A glutamate at the end of a helix stands out in this site on bacterial precorrin-2 dehydrogenase. The starting design, a 91-residue minibinder, meets it with charge pairing, hydrogen bonding and packing all at once.

Target: MTLLPISINVSGRLVTIVGGGGVARRKCLSLLEAGARVTVVAPRLDERLMKLADEGAICLAQRPYADGDLAGSVLAYAATDDPAVNRAVAEEAHNRGIPVDVTDDPERGSFTSPAVLRRGDLVIAVSTGGGAPGFAARVRDDIAEIIGQEYAETLLILGAIREKLLTASKNAAYNKHILHDLSAAPLPEMVRSRNFEELDRTLARIAGPDFTLENLGFGRKDSP

Starting binder: DGDEDDNPDDAELTMLVQTLLRKAQKDKGFFKRNRHAILAYFMKYEEQAKEDGDKKMAAKMKKLIDAVSKNSTQAFIDGLKAALKKAAEES

That glutamate is the target's Glu55. The binder's helix 2 lies beside it, helix 1 reaches the region around target Gln149, and an acidic N-terminal loop approaches the strand carrying target Val116. All structures and binding outcomes here are computed, with no experiment behind them. Each mutant is compared with the parent, the best binder so far, which stays in place unless beaten.

## Mutant 1

Is Met15Ile with Ser69Lys favourable or unfavourable for binding?

Prediction: Strongly unfavourable. In helix 1, Ile15 adds packing against target Leu156, while helix 3's Lys69 turns a hydrogen bond to target Glu55 into a salt bridge. But the binder shifts, its Arg35 loses Glu55, and helix 2 gives up some packing, which may outweigh those gains.

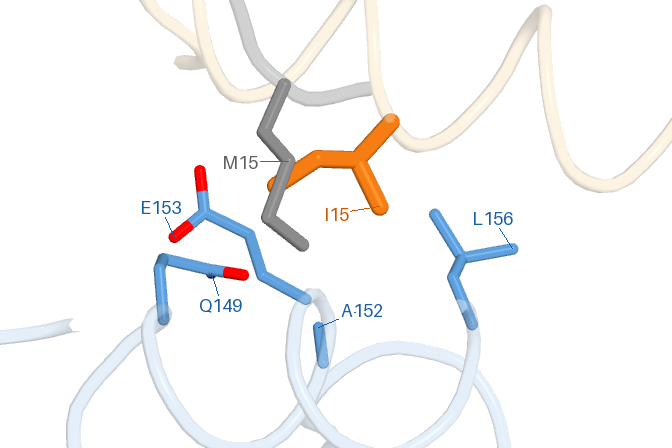
Met15Ile near target Ala152, Glu153 and Leu156, with the old side chain gray, the new one orange and target residues blue. These views use one predicted model apiece and draw its polar contacts as dashes; only those that persist from model to model count as bonds in the text.

## Mutant 2

Claim: Thr19Lys binds better than the parent. Agree or disagree?

Prediction: Disagree; it's about equal. Thr19 in helix 1 only grazes target Leu156, and lysine finds no lasting partner, so little seems to be at stake.

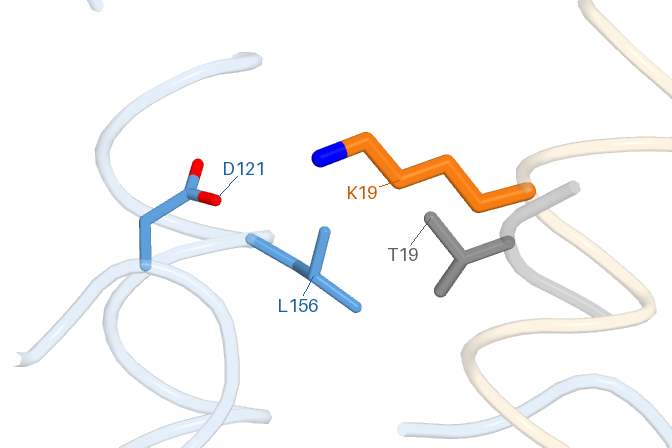
Thr19Lys with target Asp121 and Leu156.

## Mutant 3

Suppose someone swaps in Asp5Tyr and Asp6Lys. Is that an upgrade?

Prediction: No, more of a wash. Loop position 5 still rests on target Val116, while position 6 trades a salt bridge with target Arg119 for packing on Ala144. The binder shifts and gains loop backbone hydrogen bonds, perhaps offsetting the lost bridge.

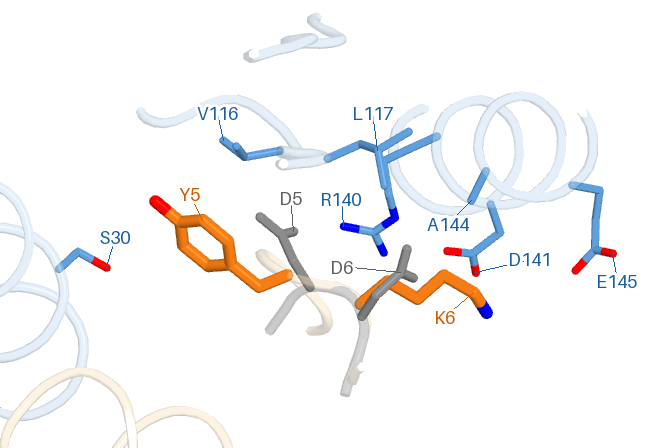
Asp5Tyr and Asp6Lys with target Val116, Arg140, Asp141 and Ala144.

## Mutant 4

Are Asp5Val and Asp10Pro together favourable or unfavourable?

Prediction: Favourable, and both carry forward. The binder repositions, and residue 5 moves from target Val116 to Arg140, packing there and making a backbone hydrogen bond. Position 10 has no stable contact either way. Valine may suit an extended loop, and proline the start of helix 1, but their effects cannot be separated.

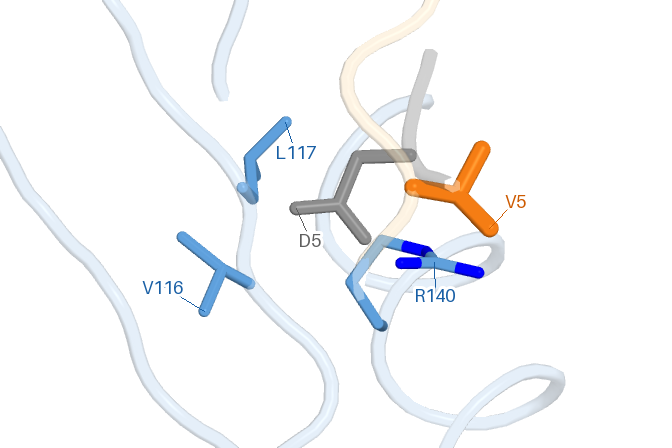
Asp5Val with target Val116, Leu117 and Arg140.

## Mutant 5

Claim: Asp3Pro with Ala40Ile beats the parent. Agree or disagree?

Prediction: Disagree; it binds far worse. Loop position 3 loses its faint contacts. In helix 2, Ala40 sits against target Leu29 and Leu32, but isoleucine keeps only Leu32 and the binder moves. The larger side chain may not fit, though proline could share the blame.

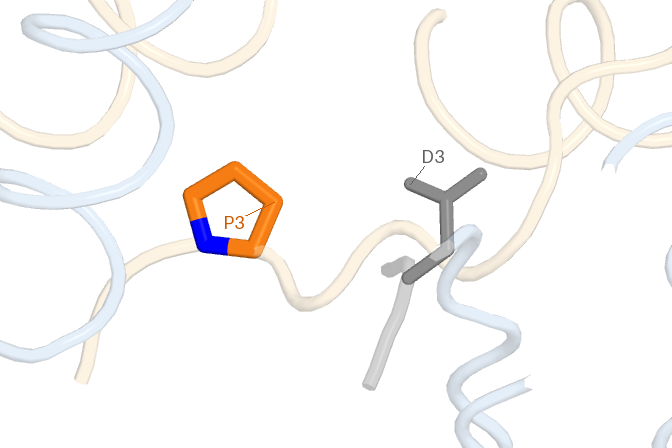
Asp3Pro, with the old binder laid onto the new pose and no target residue near enough to draw.

## Mutant 6

Would swapping in Ile65Val and Ser69Asn be an upgrade?

Prediction: No, a large downgrade. In helix 3, position 65 loses a light touch on target Lys51, and Asn69 meets target Glu55 without serine's hydrogen bond. Binder Leu39 and Met43 also lose packing, suggesting that these small changes unsettle helix 2.

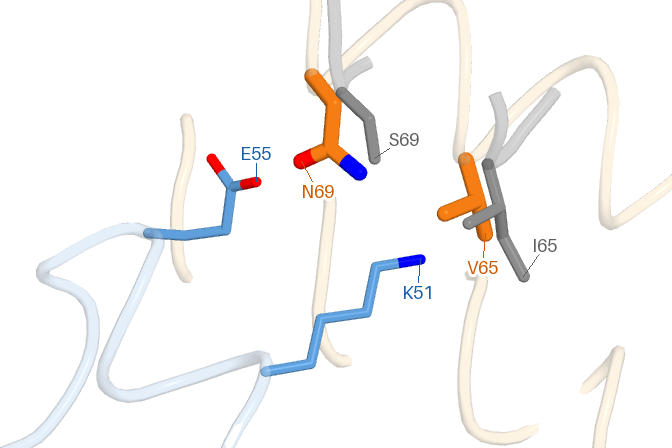
Ile65Val and Ser69Asn with target Lys51 and Glu55.

## Mutant 7

Is Tyr41Lys favourable or unfavourable for binding?

Prediction: Favourable, and it joins the parent. Tyrosine at this helix 2 position lies against target Glu33. Lysine preserves that packing and adds a salt bridge. With no other substitution involved, matching the glutamate's negative charge is the likely explanation.

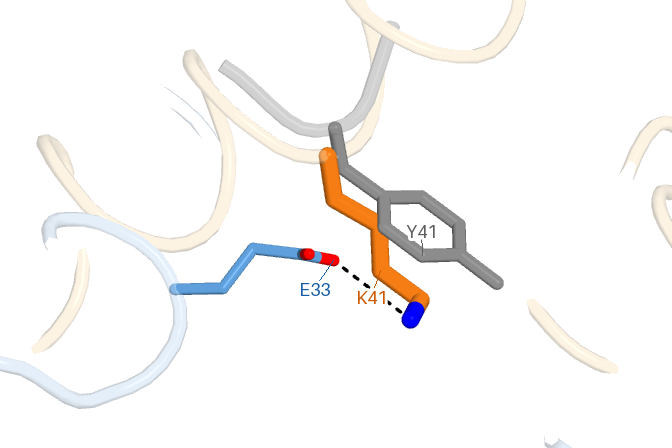
Tyr41Lys with target Glu33.

## Mutant 8

Claim: Lys26Ala with Glu47Ala makes a better binder. Agree or disagree?

Prediction: Disagree; it binds worse. Position 26 in helix 1 has no regular partner before or after. Glu47 in helix 2 forms salt bridges with target Arg25 and Arg48, which alanine scarcely reaches, so that loss is the likelier cause.

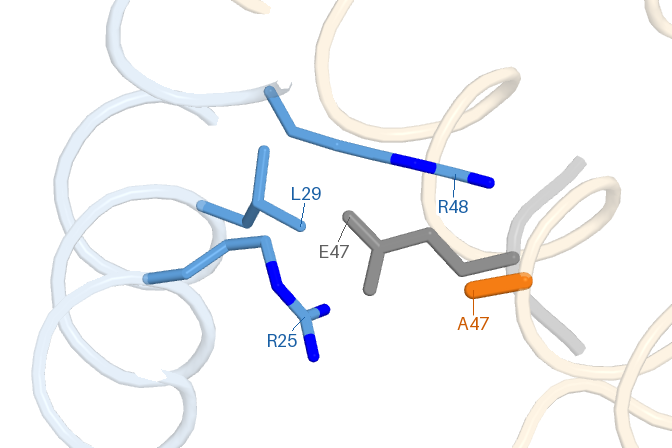
Glu47Ala with target Arg25, Leu29 and Arg48.

## Mutant 9

Suppose Glu4Asp and Glu12Lys go in. Is that an upgrade?

Prediction: No, about even. Loop position 4 goes from glancing contacts to packing on target Val116 and pairing with Arg118, though near the like-charged Glu33. In helix 1, Lys12 still touches target Gln149 but sits close to positive Arg119. Attraction and repulsion may cancel.

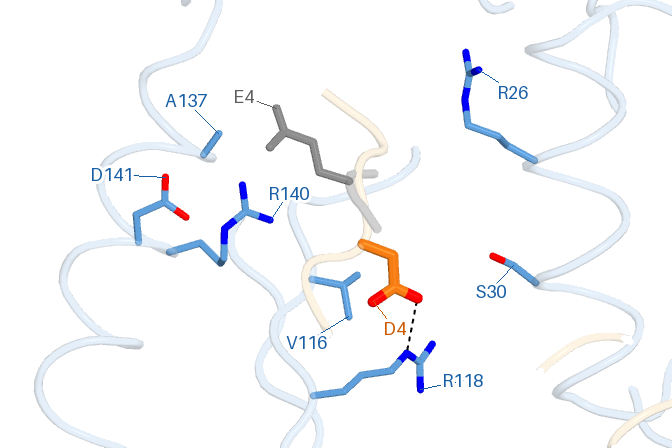
Glu4Asp with target Val116, Arg118 and Arg140.

## Mutant 10

Is Asp3Leu with Met43Trp favourable or unfavourable?

Prediction: Strongly unfavourable. Leu3 gains packing on target Ala115 and backbone hydrogen bonds. In helix 2, Trp43 keeps methionine's packing partners but loses the backbone hydrogen bond to target Arg48. The binder shifts, and its Leu39 and Ser69 let go of target Glu55, plausibly because tryptophan is too bulky.

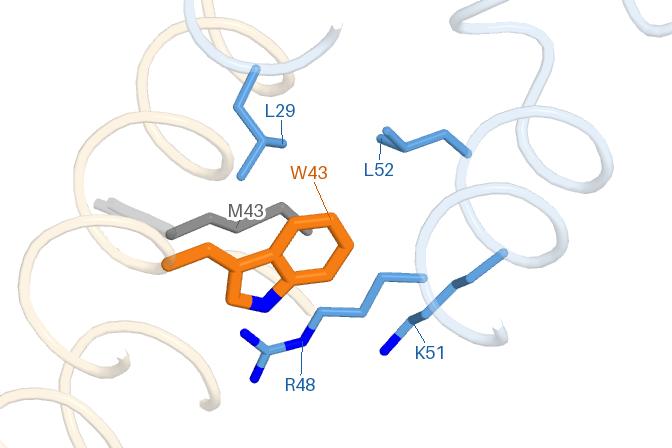
Met43Trp with target Leu29, Arg48, Lys51 and Leu52.

## Mutant 11

Claim: Gly2Tyr with Arg35Phe improves on the parent. Agree or disagree?

Prediction: Disagree; it binds much worse. Tyr2 in the loop finds target Pro133, but Phe35 in helix 2 loses arginine's salt bridge and hydrogen bond to target Glu55. Binder Leu39 and Ser69 lose Glu55 too, so disruption there may dominate.

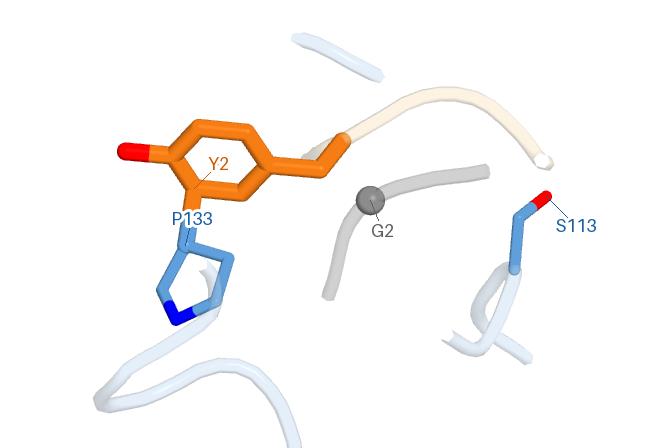
Gly2Tyr with target Ser113 and Pro133.

## Mutant 12

Would introducing Glu12Ser and Leu39Lys be an upgrade?

Prediction: Yes, an upgrade, and both are kept. Ser12 adds a hydrogen bond to target Gln149 and packs on Glu153, an acidic neighbour that probably prefers serine to glutamate. In helix 2, Lys39 replaces packing on target Glu55 with a salt bridge as binder Arg35 releases it. Binder Arg22 also pairs with target Glu163. Either substitution, or both, could be responsible.

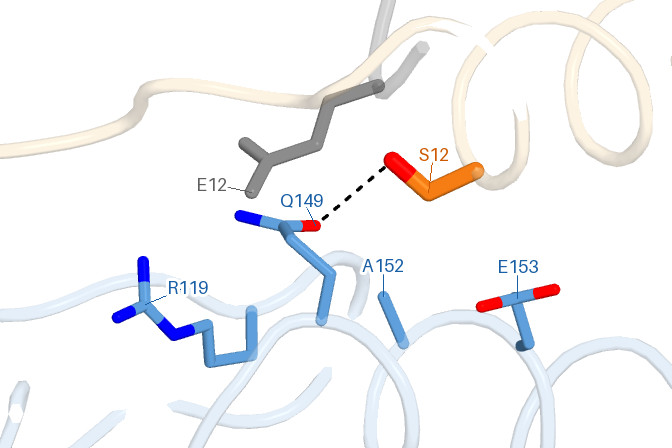
Glu12Ser with target Arg119, Gln149 and Glu153.

## Mutant 13

Are Glu4Leu and Thr14Tyr together favourable or unfavourable?

Prediction: Unfavourable. Leu4 gives up a hydrogen bond to target Ser30 and a salt bridge with Arg118, packing on Arg140 instead. The loop's backbone pairing with target Val116 rearranges, which may add to the cost. In helix 1, position 14 exchanges packing on target Asp222 for a hydrogen bond to Arg220's backbone.

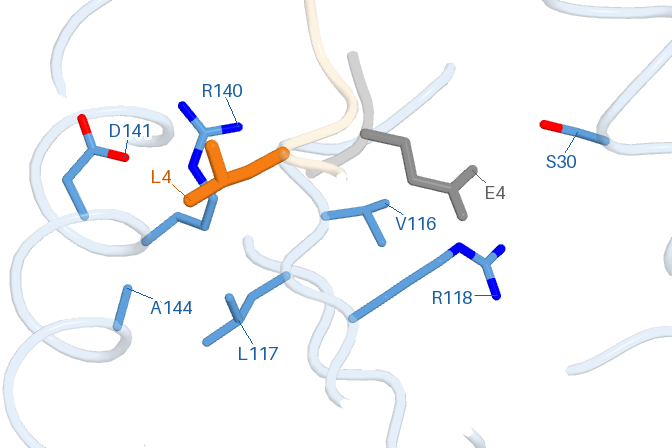
Glu4Leu with target Ser30, Val116, Arg118 and Arg140.

## Mutant 14

Claim: Thr14Glu with Gln18Tyr binds better than the parent. Agree or disagree?

Prediction: Disagree; it's roughly equal. Along helix 1, Glu14 leaves target Asp222 for a salt bridge with Lys221. Tyr18 extends glutamine's contact with target Phe218 to the flanking glycines. These contacts do not explain why nothing improves.

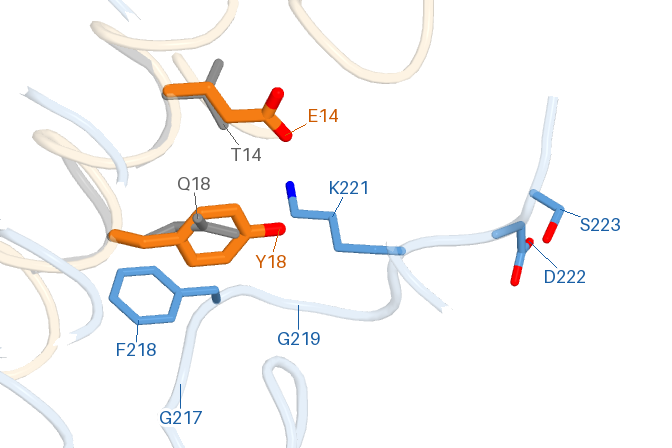
Thr14Glu and Gln18Tyr with target Phe218, Lys221 and Asp222.

## Mutant 15

Suppose someone makes Asp1Gly and His36Phe. Is that an upgrade?

Prediction: No, a wash. The binder's first residue loses its salt bridge with target Lys27, while Phe36 in helix 2 covers target Gly56 as well as Ala57. The two effects may balance.

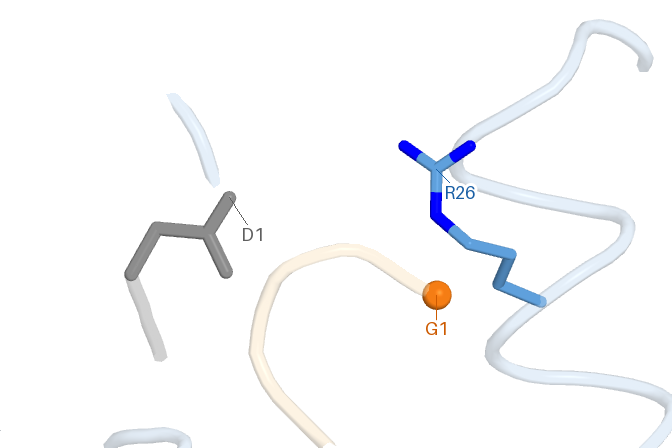
Asp1Gly near target Arg26, with the old binder laid onto the new pose.

## Mutant 16

Is Leu16Met favourable or unfavourable for binding?

Prediction: Neither; it looks neutral. Both hydrophobic side chains merely brush target Leu156 from helix 1, so the interface probably notices little difference.

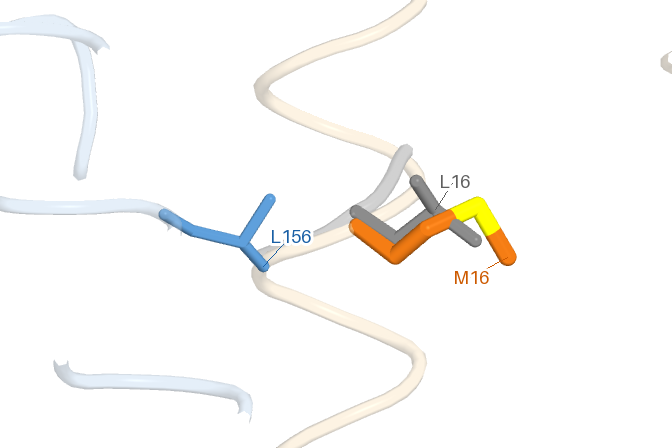
Leu16Met with target Leu156.

## Mutant 17

Claim: Asp3Glu with Val5Trp outperforms the parent. Agree or disagree?

Prediction: Disagree; it binds worse. In the parent, the backbones of Asp3 and Val5 pair with the target strand, Asp3 forms a salt bridge with target Arg140, and Val5 nestles against target Leu117 and Arg140. Glu3 turns to target Arg118 instead, and Trp5 has no lasting contact. The larger side chains may push the loop out of alignment.

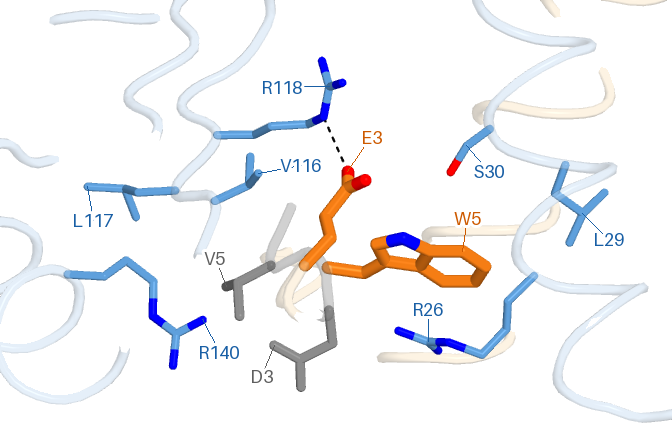
Asp3Glu and Val5Trp with target Val116, Leu117, Arg118 and Arg140.

## What this target wants

The best design is mutant 12, carrying Asp5Val, Asp10Pro, Glu12Ser, Leu39Lys and Tyr41Lys. It is predicted to bind far better than the start, and its interface is modelled with confidence.

Final binder: DGDEVDNPDPASLTMLVQTLLRKAQKDKGFFKRNRHAIKAKFMKYEEQAKEDGDKKMAAKMKKLIDAVSKNSTQAFIDGLKAALKKAAEES

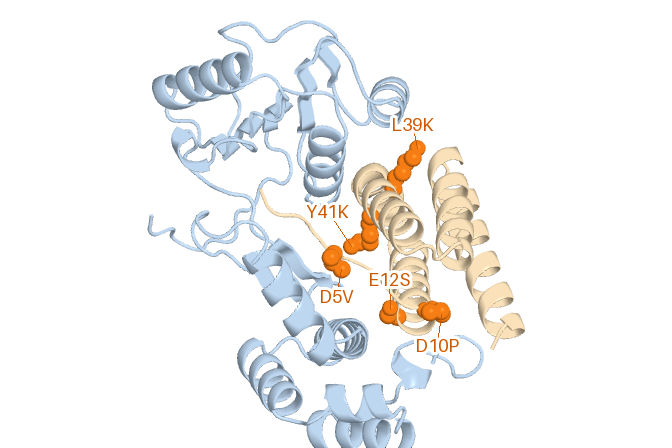
The final complex, with the target pale blue, the binder pale orange and side chains that differ from the start as orange spheres.

On binder helix 2, the predictions favour complementary charges: lysine at 41 for target Glu33, lysine at 39 for target Glu55, and glutamate at 47 for target Arg25 and Arg48. Only Lys41's benefit is shown in isolation. Against the target's Leu29, Leu32 and Leu52, the binder's small Ala40 and flexible Met43 appear to fit better than bulkier replacements.

In the binder's loop, they favour acidic residues at 3 and 4 for target Arg140 and Arg118, and a compact valine at 5, with the backbone running along the target strand. On helix 1, the favoured design places a small polar Ser12 by target Gln149, a hydrophobic Met15 against target Ile157 and Phe218, and positive Arg22 and Lys23 by target Glu163.

The predictions argue against extra bulk at binder positions 40 and 43, tryptophan at 5, removing the charge at 4 or 47, and losing contacts around target Glu55 without replacing them. A new local contact seems to count for little when helix 2 is dislodged along the way.